Designing an antibody Fv against 3-demethylubiquinone-9 3-methyltransferase

The starting design is an antibody Fv whose heavy chain lies against two helical stretches of 3-demethylubiquinone-9 3-methyltransferase, while its light chain covers an acidic loop and the adjoining helix. All structures and outcomes here are computed rather than measured, with a model's interface score standing in for binding.

Target: MDSARVHNFTFNEAISFMVHCEMQEEIDYYWGKLSADPKAEQCGWLKDKYGLSWQIVPTVMEEMLRDRDKKRLARVTEAFLKMKKFDIEVLKKAYKGESGA

Starting design: VH: DVQLQESGPSLVKPSQTLSLTCSVTGDSIKSDGFSWIRKFPGNRLEYMGYVSMTDSAYYNPSLKSRISITRDTSKNQYYLDLNSVTTEDTATYYCANRALLYWGQGTLVTVSA VL: DIVLTQSPATLSVTPGNSVSLSCRASQSIYYRLHWYQQKSHESPRLLIKFADQRESGIPSRFSGSGSGTDFTLSINSVETEDFGMYFCQQFKSSIRTFGGGTKLEIK

Here is the predicted structure of the unmutated complex.
């Protein structure tokens, strides 16, 4: 993905935009700038002040979710289901199995 | 804090395989995948590739048929193999984490007859 | 391939003076650029991430600016410890690339 871009300014409930972030500081930046409705915050999703939905997603998490190892996938899934804004270090620990998830 | 250290031969003959090891110590959550980078004598840096924490590998297309990057999680090590070297592969080789925040000290490899 | 062109190749400066180093990308990389310093016989050291965010522990005399294709590293009041090589690096693509470097040397 070259960059996060808004391609459709006319939207309905099914439209969301995704930002792929390599580092936690990127996630924190977009989350802080865009999120306007705490009730909409879940599993990397946020809603901005115009009602537009965004997904702020770590690139490494997408790689983890393609893993065929069912135990690693289950640990990562359990970890991110508890999150609003994604925490890369927590996801990495869950994937490696270094902290009990 | 994570620490990375390269090891391997300092002299390799043309047509041989250059094999290097990166040993990782310290905070394992900051070593989330491993990259190899090299610096040529003229100070040009080249990103060689990485292996992810999911064992997926990605290689610079300029090296694609000659390079292999692998890891051994039980030893907390990862490896660079570069086949069929020439004198143009003479460089200082660095390992680093995927985001290039933590670098090893580098090891100079000379390819010479 | 995303090419990063750094200029000048060599910059001679008297300590105490300020300098600016340029990095130009062959296509837009938005904010996805890092700046590194490398002194002789040392590994690269991250100075500025995301074009303008100073890494923890980096002196405030270093700053980065720019987005898209044109990026600048500024060093206010250069100190003798600042001499060495400076590289920009893009991470928009999975194939990371570095600029050719700027050598900062004492005048």
């Amino acid at each position: 993905m070259d960059s996060a871009r808004v391609h459709n300014f006319t939207f309905n409930e099914a439209i969301s935009f995704m930002v792929h972030c390599e580092m936690q500081e990127e996630i924190d930046y977009y989350w802080g700038k865009l999120s306007a409705d705490p009730k909409a915050e879940q599993c990397g999703w946020l809603k901005d002040k115009y009602g537009l939905s965004w997904q702020i997603v770590p690139t490494v998490m997408e790689e983890m979710l393609r893993d065929r190892d069912k135990k690693r996938l289950a640990r990562v899934t359990e970890a991110f289901l508890k999150m609003k804004k994604f925490d890369i270090e927590v996801l990495k620990k869950a994937y490696k199995g270094e902290s009990g998830a | 804090d994570v620490q990375l250290q390269e090891s391997g031969p300092s002299l390799v003959k043309p047509s041989q395989t250059l094999s290097l090891t990166c040993s990782v110590t310290g905070d394992s959550i900051k070593s989330d995948g491993f990259s190899w980078i090299r610096k040529f004598p003229g100070n040009r840096l080249e990103y060689m590739g990485y292996v992810s924490m999911t064992d997926s590998a990605y290689y610079n297309p300029s090296l694609k048929s000659r390079i292999s990057i692998t890891r051994d999680t039980s030893k907390n090590q990862y490896y660079l193999d570069l086949n069929s070297v020439t004198t143009e592969d003479t460089a200082t080789y660095y390992c680093a984490n995927r985001a290039l925040l933590y670098w090893g000290q580098g090891t100079l490899v000379t390819v010479s007859a | 391939d995303i090419v990063l062109t750094q200029s000048p190749a060599t910059l001679s400066v008297t300590p105490g003076n300020s300098v600016s180093l340029s990095c130009r990308a062959s296509q837009s990389i938005y904010y996805r650029l890092h700046w590194y310093q490398q002194k002789s016989h040392e590994s690269p050291r991250l100075l500025i991430k995301f074009a303008d965010q100073r890494e923890s522990g980096i002196p405030s005399r270093f700053s980065g600016s720019g987005s898209g294709t044109d990026f600048t590293l500024s060093i206010n009041s250069v100190e003798t410890e600042d001499f060495g090589m400076y590289f920009c690096q893009q991470f928009k693509s999975s194939i990371r690339t570095f600029g050719g470097g700027t050598k900062l040397e004492i005048k």

Numbering runs sequentially along each chain, not by an antibody scheme. Heavy Met53 sits among the target's Val60, Met64 and Tyr95, and light Phe50 rests on its Met23, Glu25 and Glu26. Salt bridges surround these contacts. Each candidate is compared with the parent, the best design up to that point.

1. What does heavy D32N do in CDR-H1, where the aspartate forms a salt bridge with the target's Lys92? Predicted binding is reduced, and the change is dropped. The model cannot place this candidate reliably. Asparagine keeps the size but loses the charge, which probably matters opposite a lysine.

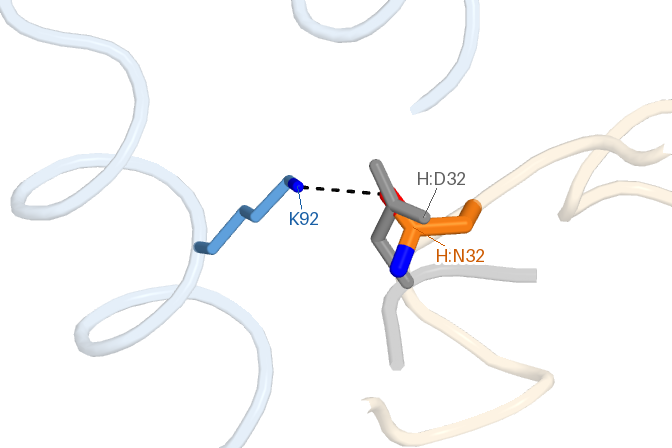
Heavy D32N with target Lys92, showing the old side chain in gray, the new one in orange and the target in blue. Dashes in these pictures mark polar contacts in a single prediction; only those that persist from model to model count as bonds in the text.

2. How does heavy S52R fare in CDR-H2, where the serine only grazes the target's Glu63? The candidate is inferior by the score and is set aside. Its placement is uncertain. Arginine could in principle pair with the glutamate, but may be too long for this spot.

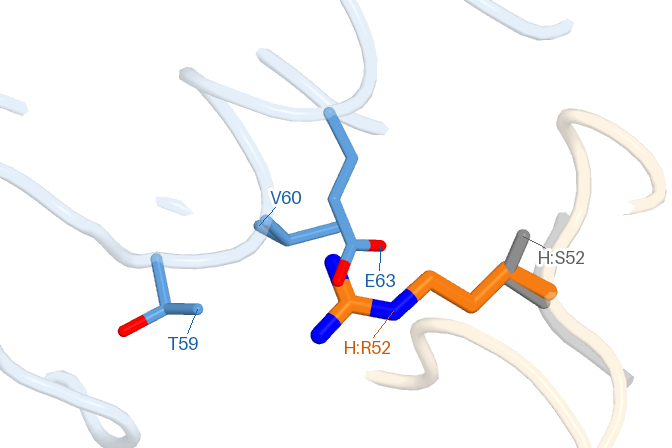
Heavy S52R, overlaid on the parent's pose, with target Thr59, Val60 and Glu63.

3. What follows from light F91S, which replaces a CDR-L3 ring at the fringe of the target's Glu22 and Glu26? Predicted affinity decreases, so phenylalanine stays. No dependable binding geometry emerges. The ring's faint contacts hardly explain the loss, though it may support neighboring loops.

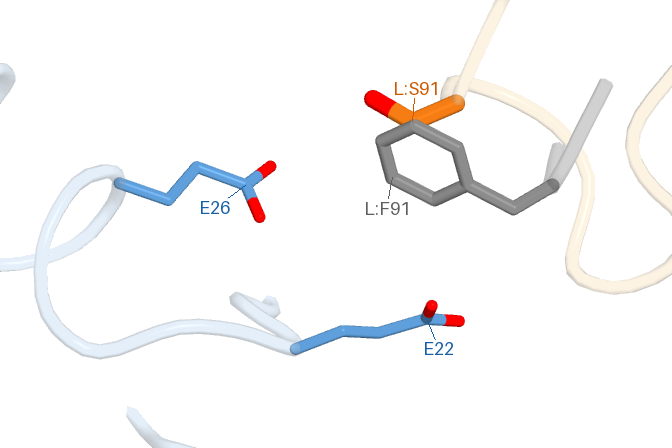
Light F91S with target Glu22 and Glu26.

4. What about heavy S28K, at a CDR-H1 residue whose backbone hydrogen-bonds to the target's Lys96? Predicted binding is essentially unchanged, and the parent stands. The lysine makes no lasting contact with the target, suggesting that the original bond contributes little.

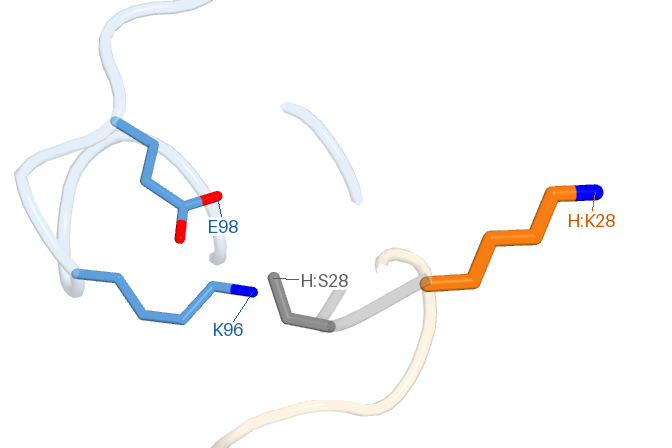
Heavy S28K with target Lys96 and Glu98.

5. What happens when heavy I29F, D32H and R98G join light Y30T? In the parent, heavy Ile29 lies against the target's Glu89 and Lys93, heavy Asp32 and Arg98 pair with its Lys92 and Glu63, and light Tyr30 brushes its Tyr30. The combination is inferior by the score and is discarded. The model finds no convincing pose. Losing two salt bridges is a plausible cause, but the four effects cannot be separated.

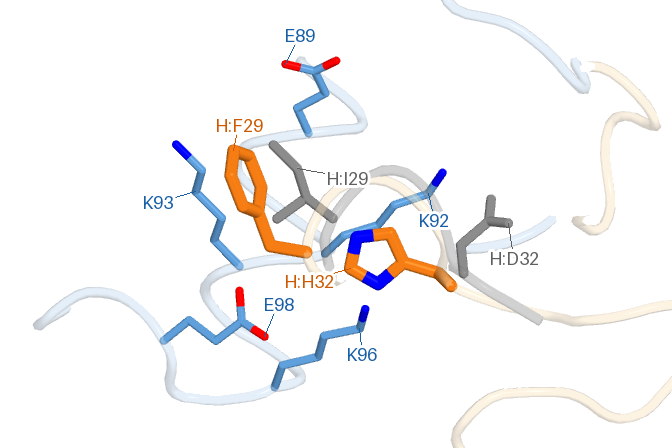
Heavy I29F and D32H, overlaid on the parent's pose, with target Glu89, Lys92, Lys93, Lys96 and Glu98.

6. How does heavy S52K compare with the serine that skims the target's Glu63? Predicted affinity decreases, and serine is retained. As with arginine, the placement is unreliable. A long, positive side chain seems to suit this position poorly, perhaps through crowding or the proximity of the target's Arg66.

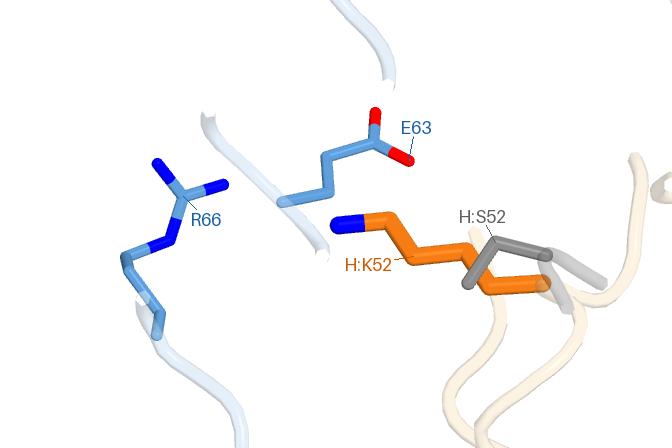
Heavy S52K, overlaid on the parent's pose, with target Glu63 and Arg66.

7. What is the effect of heavy A99N in CDR-H3, where alanine touches the target's Met23? Predicted binding is improved, and this candidate becomes the parent. Asparagine keeps that contact and adds a hydrogen bond to the backbone of the target's Glu22. Loops often leave backbone groups exposed, and a short amide is a likely good match for them.

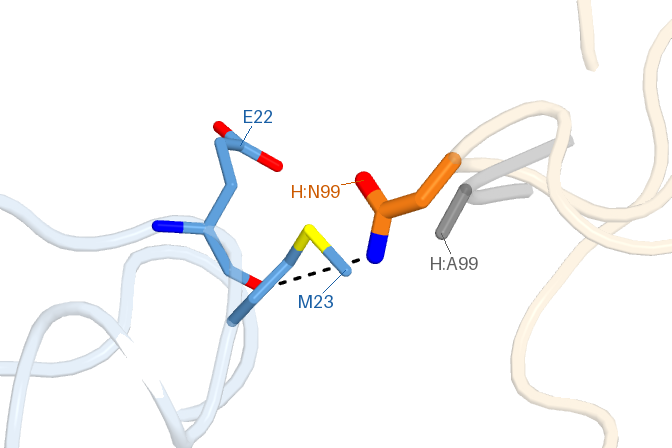
Heavy A99N with target Glu22 and Met23.

8. What comes of heavy M53I, given that this CDR-H2 methionine contacts the target's Val60, Met64, Lys92, Tyr95 and Lys96? Predicted affinity is about the same, and the change is not adopted. Isoleucine no longer reaches Lys96 but keeps the rest. This largely hydrophobic patch appears to accept either nonpolar shape.

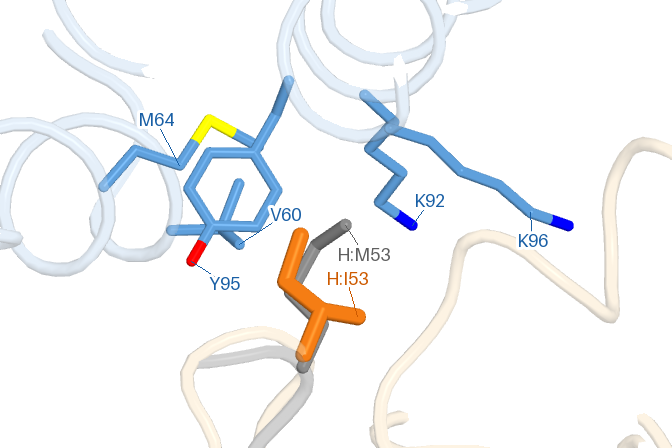
Heavy M53I with target Val60, Met64, Lys92, Tyr95 and Lys96.

9. What does heavy S56E do at a CDR-H2 position with no regular target contact? The candidate is superior by the score and takes over as parent. The glutamate forms a salt bridge with the target's Arg66, which apparently outweighs sitting near the like-charged Glu63. Heavy Tyr58 also gains a hydrogen bond to Arg66, while heavy Arg98 and Ile29 contact the target's Val60 and Glu89, respectively.

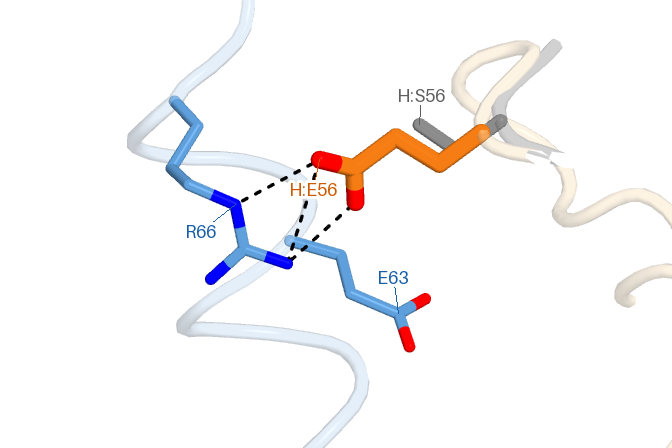
Heavy S56E with target Glu63 and Arg66.

10. How does heavy D32N behave in this parent, where the aspartate still pairs with the target's Lys92? Predicted binding is again reduced, and aspartate stays. Asparagine hydrogen-bonds to the lysine, but heavy Ser28 and Ile29 lose their hold on the target's Lys96, Glu89 and Lys93. A neutral hydrogen bond seems a poor substitute for the charge pair.

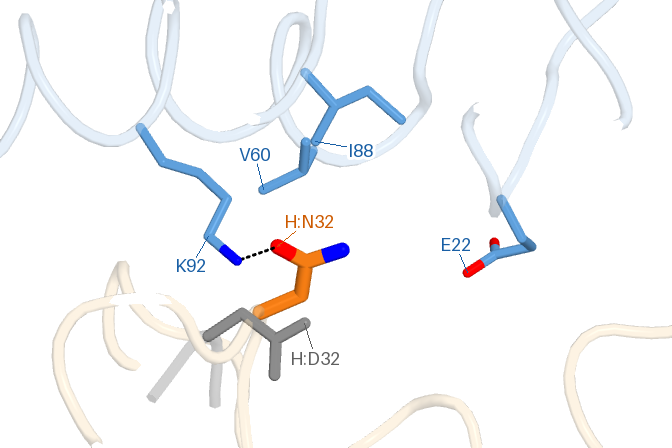
Heavy D32N with target Glu22, Val60, Ile88 and Lys92.

11. What results from heavy D32R and Y58S together with light F50I and F91Q? The old heavy residues engage the target's Lys92 and Arg66, while light Phe50 covers its Met23, Glu25 and Glu26, and light Phe91 meets its Glu22. Predicted affinity decreases sharply, and none is kept. No trustworthy pose is found. A positive charge facing Lys92 and the removal of three aromatic rings could each contribute.

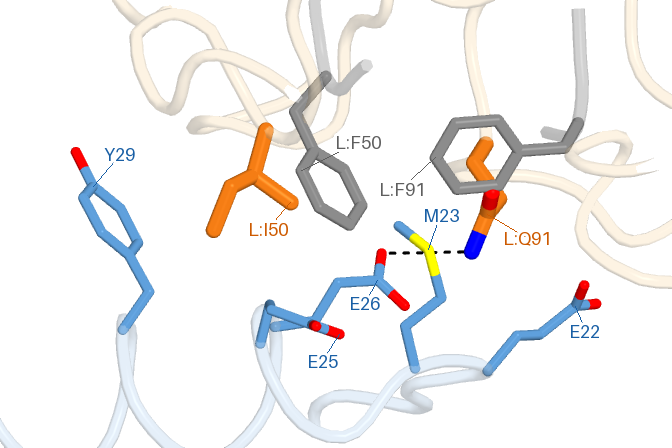
Light F50I and F91Q with target Glu22, Met23, Glu25, Glu26 and Tyr29.

12. What about heavy S31Q, at another CDR-H1 residue bonded through its backbone to the target's Lys96? Predicted binding is effectively unchanged, so the parent remains. Glutamine preserves the hydrogen bond, as is reasonable for a contact that needs no particular side chain.

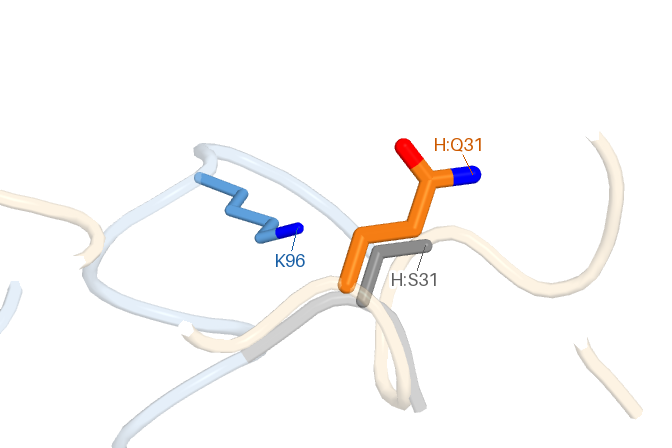
Heavy S31Q with target Lys96.

13. How does heavy S31D fare alongside light R32P, K49Y and R96L? Heavy Ser31 bonds to the target's Lys96. Light Arg32, framework Lys49 and Arg96 pair with its Glu26, Glu25 and Glu22, respectively, and Arg32 also bonds to the backbone of its His20. The candidate is far inferior by the score and is rejected. The model cannot settle on a pose. Stripping three positive charges from an acidic patch is the likeliest reason, although proline may also distort CDR-L1.

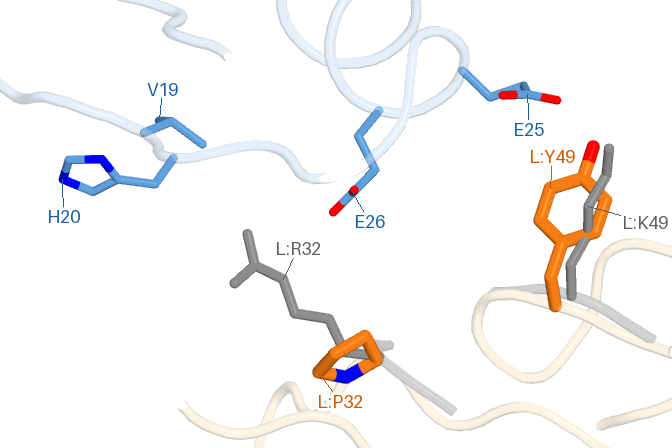
Light R32P and K49Y, overlaid on the parent's pose, with target Val19, His20, Glu25 and Glu26.

14. What does heavy T54S do in CDR-H2, where threonine rests against the target's Glu63, Met64 and Tyr95? Predicted affinity decreases, and threonine stays. Serine bonds to the backbone of Glu63 and touches Asp67, but leaves Met64 and Tyr95. Nearby, heavy Ser28 and Ile29 lose contacts, while heavy Asp27 and Ser31 gain them with the target's Lys96, and heavy Ser52 with its Glu63. The missing methyl group suggests that nonpolar bulk matters here.

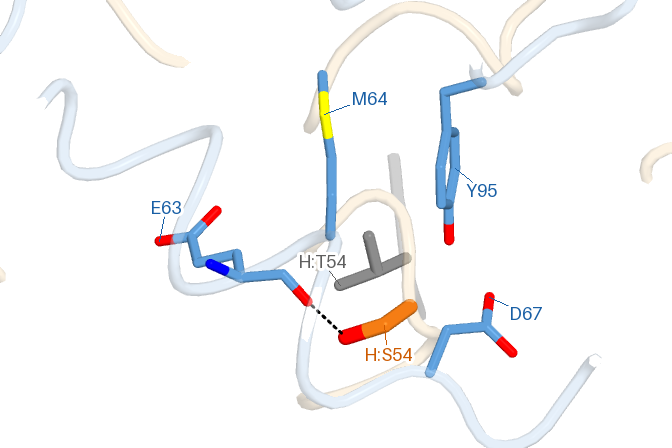
Heavy T54S with target Glu63, Met64, Asp67 and Tyr95.

15. What happens with heavy S52N, M53I and T54I plus light Y31F? The old heavy residues span the target's patch around Val60, Glu63, Met64 and Tyr95, while light Tyr31 lies against and hydrogen-bonds to its Glu26 and Tyr30. Predicted binding is improved, and all four pass into the new parent. Heavy Asn52 presses on Glu63, Ile53 on Val60, Glu63, Met64 and Tyr95, and Ile54 on Glu63, Arg66 and Asp67. Light Phe31 gives up the hydrogen bonds but adds the target's Tyr29 to its packing. Closer nonpolar fit may explain the gain, though no single change can be credited, and M53I alone is neutral in an earlier parent. CDR-H1 contacts rearrange much as with T54S, so that shift is unlikely to be the cause.

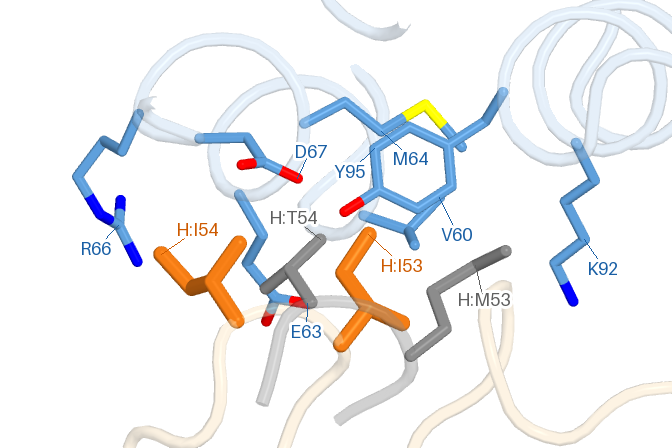
Heavy M53I and T54I with target Val60, Glu63, Met64, Arg66, Asp67, Lys92 and Tyr95.

16. What is the effect of heavy K30A, at a CDR-H1 lysine that just reaches the target's Tyr95? Predicted binding is about the same, and the change is left out. Alanine makes only glancing contact with the target's Arg72 and Tyr95, consistent with a peripheral position.

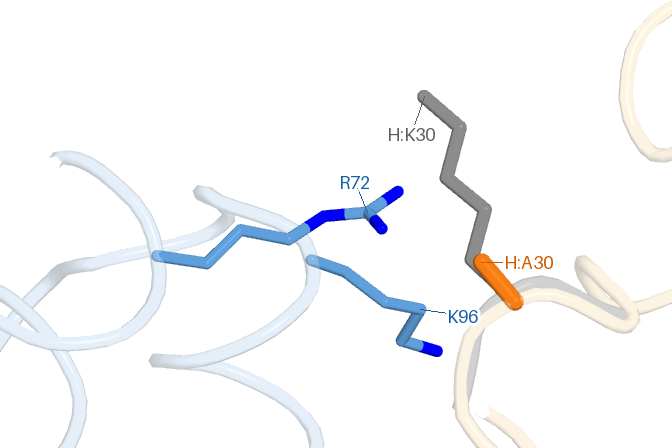
Heavy K30A with target Arg72 and Lys96.

The best design overall is candidate 15, carrying heavy S52N, M53I, T54I, S56E and A99N with light Y31F. It is far superior to the start by the score, although its predicted interface is only moderately confident.

Final design: VH: DVQLQESGPSLVKPSQTLSLTCSVTGDSIKSDGFSWIRKFPGNRLEYMGYVNIIDEAYYNPSLKSRISITRDTSKNQYYLDLNSVTTEDTATYYCANRNLLYWGQGTLVTVSA VL: DIVLTQSPATLSVTPGNSVSLSCRASQSIYFRLHWYQQKSHESPRLLIKFADQRESGIPSRFSGSGSGTDFTLSINSVETEDFGMYFCQQFKSSIRTFGGGTKLEIK

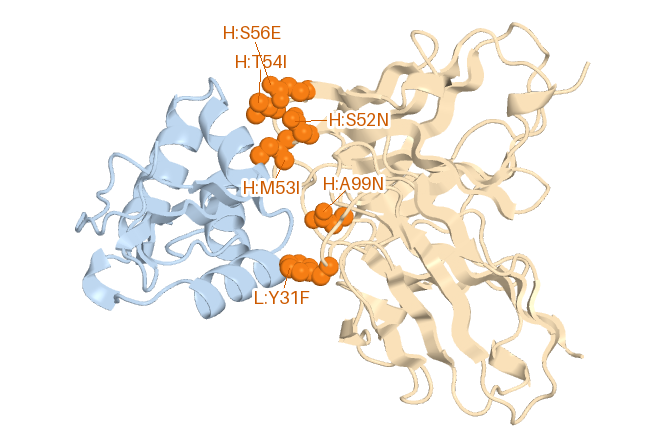
The final complex, with the target in pale blue, the binder in pale orange and side chains that differ from the start as orange spheres.

The predictions favor a binder that answers this target's charges. Light Arg32, Lys49 and Arg96 and heavy Arg98 face the target's Glu22, Glu25, Glu26 and Glu63, though their value is inferred only from combined changes. Single changes support acids at heavy 32 and 56, opposite the target's Lys92 and Arg66, and asparagine at heavy 99 for the backbone of its Glu22.

Between these charges, the predictions favor methionine or isoleucine at heavy 53, some nonpolar bulk at heavy 54, and aromatic rings at light 31, 50 and 91, with light 91 the only ring tested alone. Heavy 28, 30 and 31 tolerate the single changes tried. They argue against neutralizing heavy Asp32, placing long positive side chains at heavy 52, shrinking heavy 54 or light 91 to serine, and removing several salt bridges at once.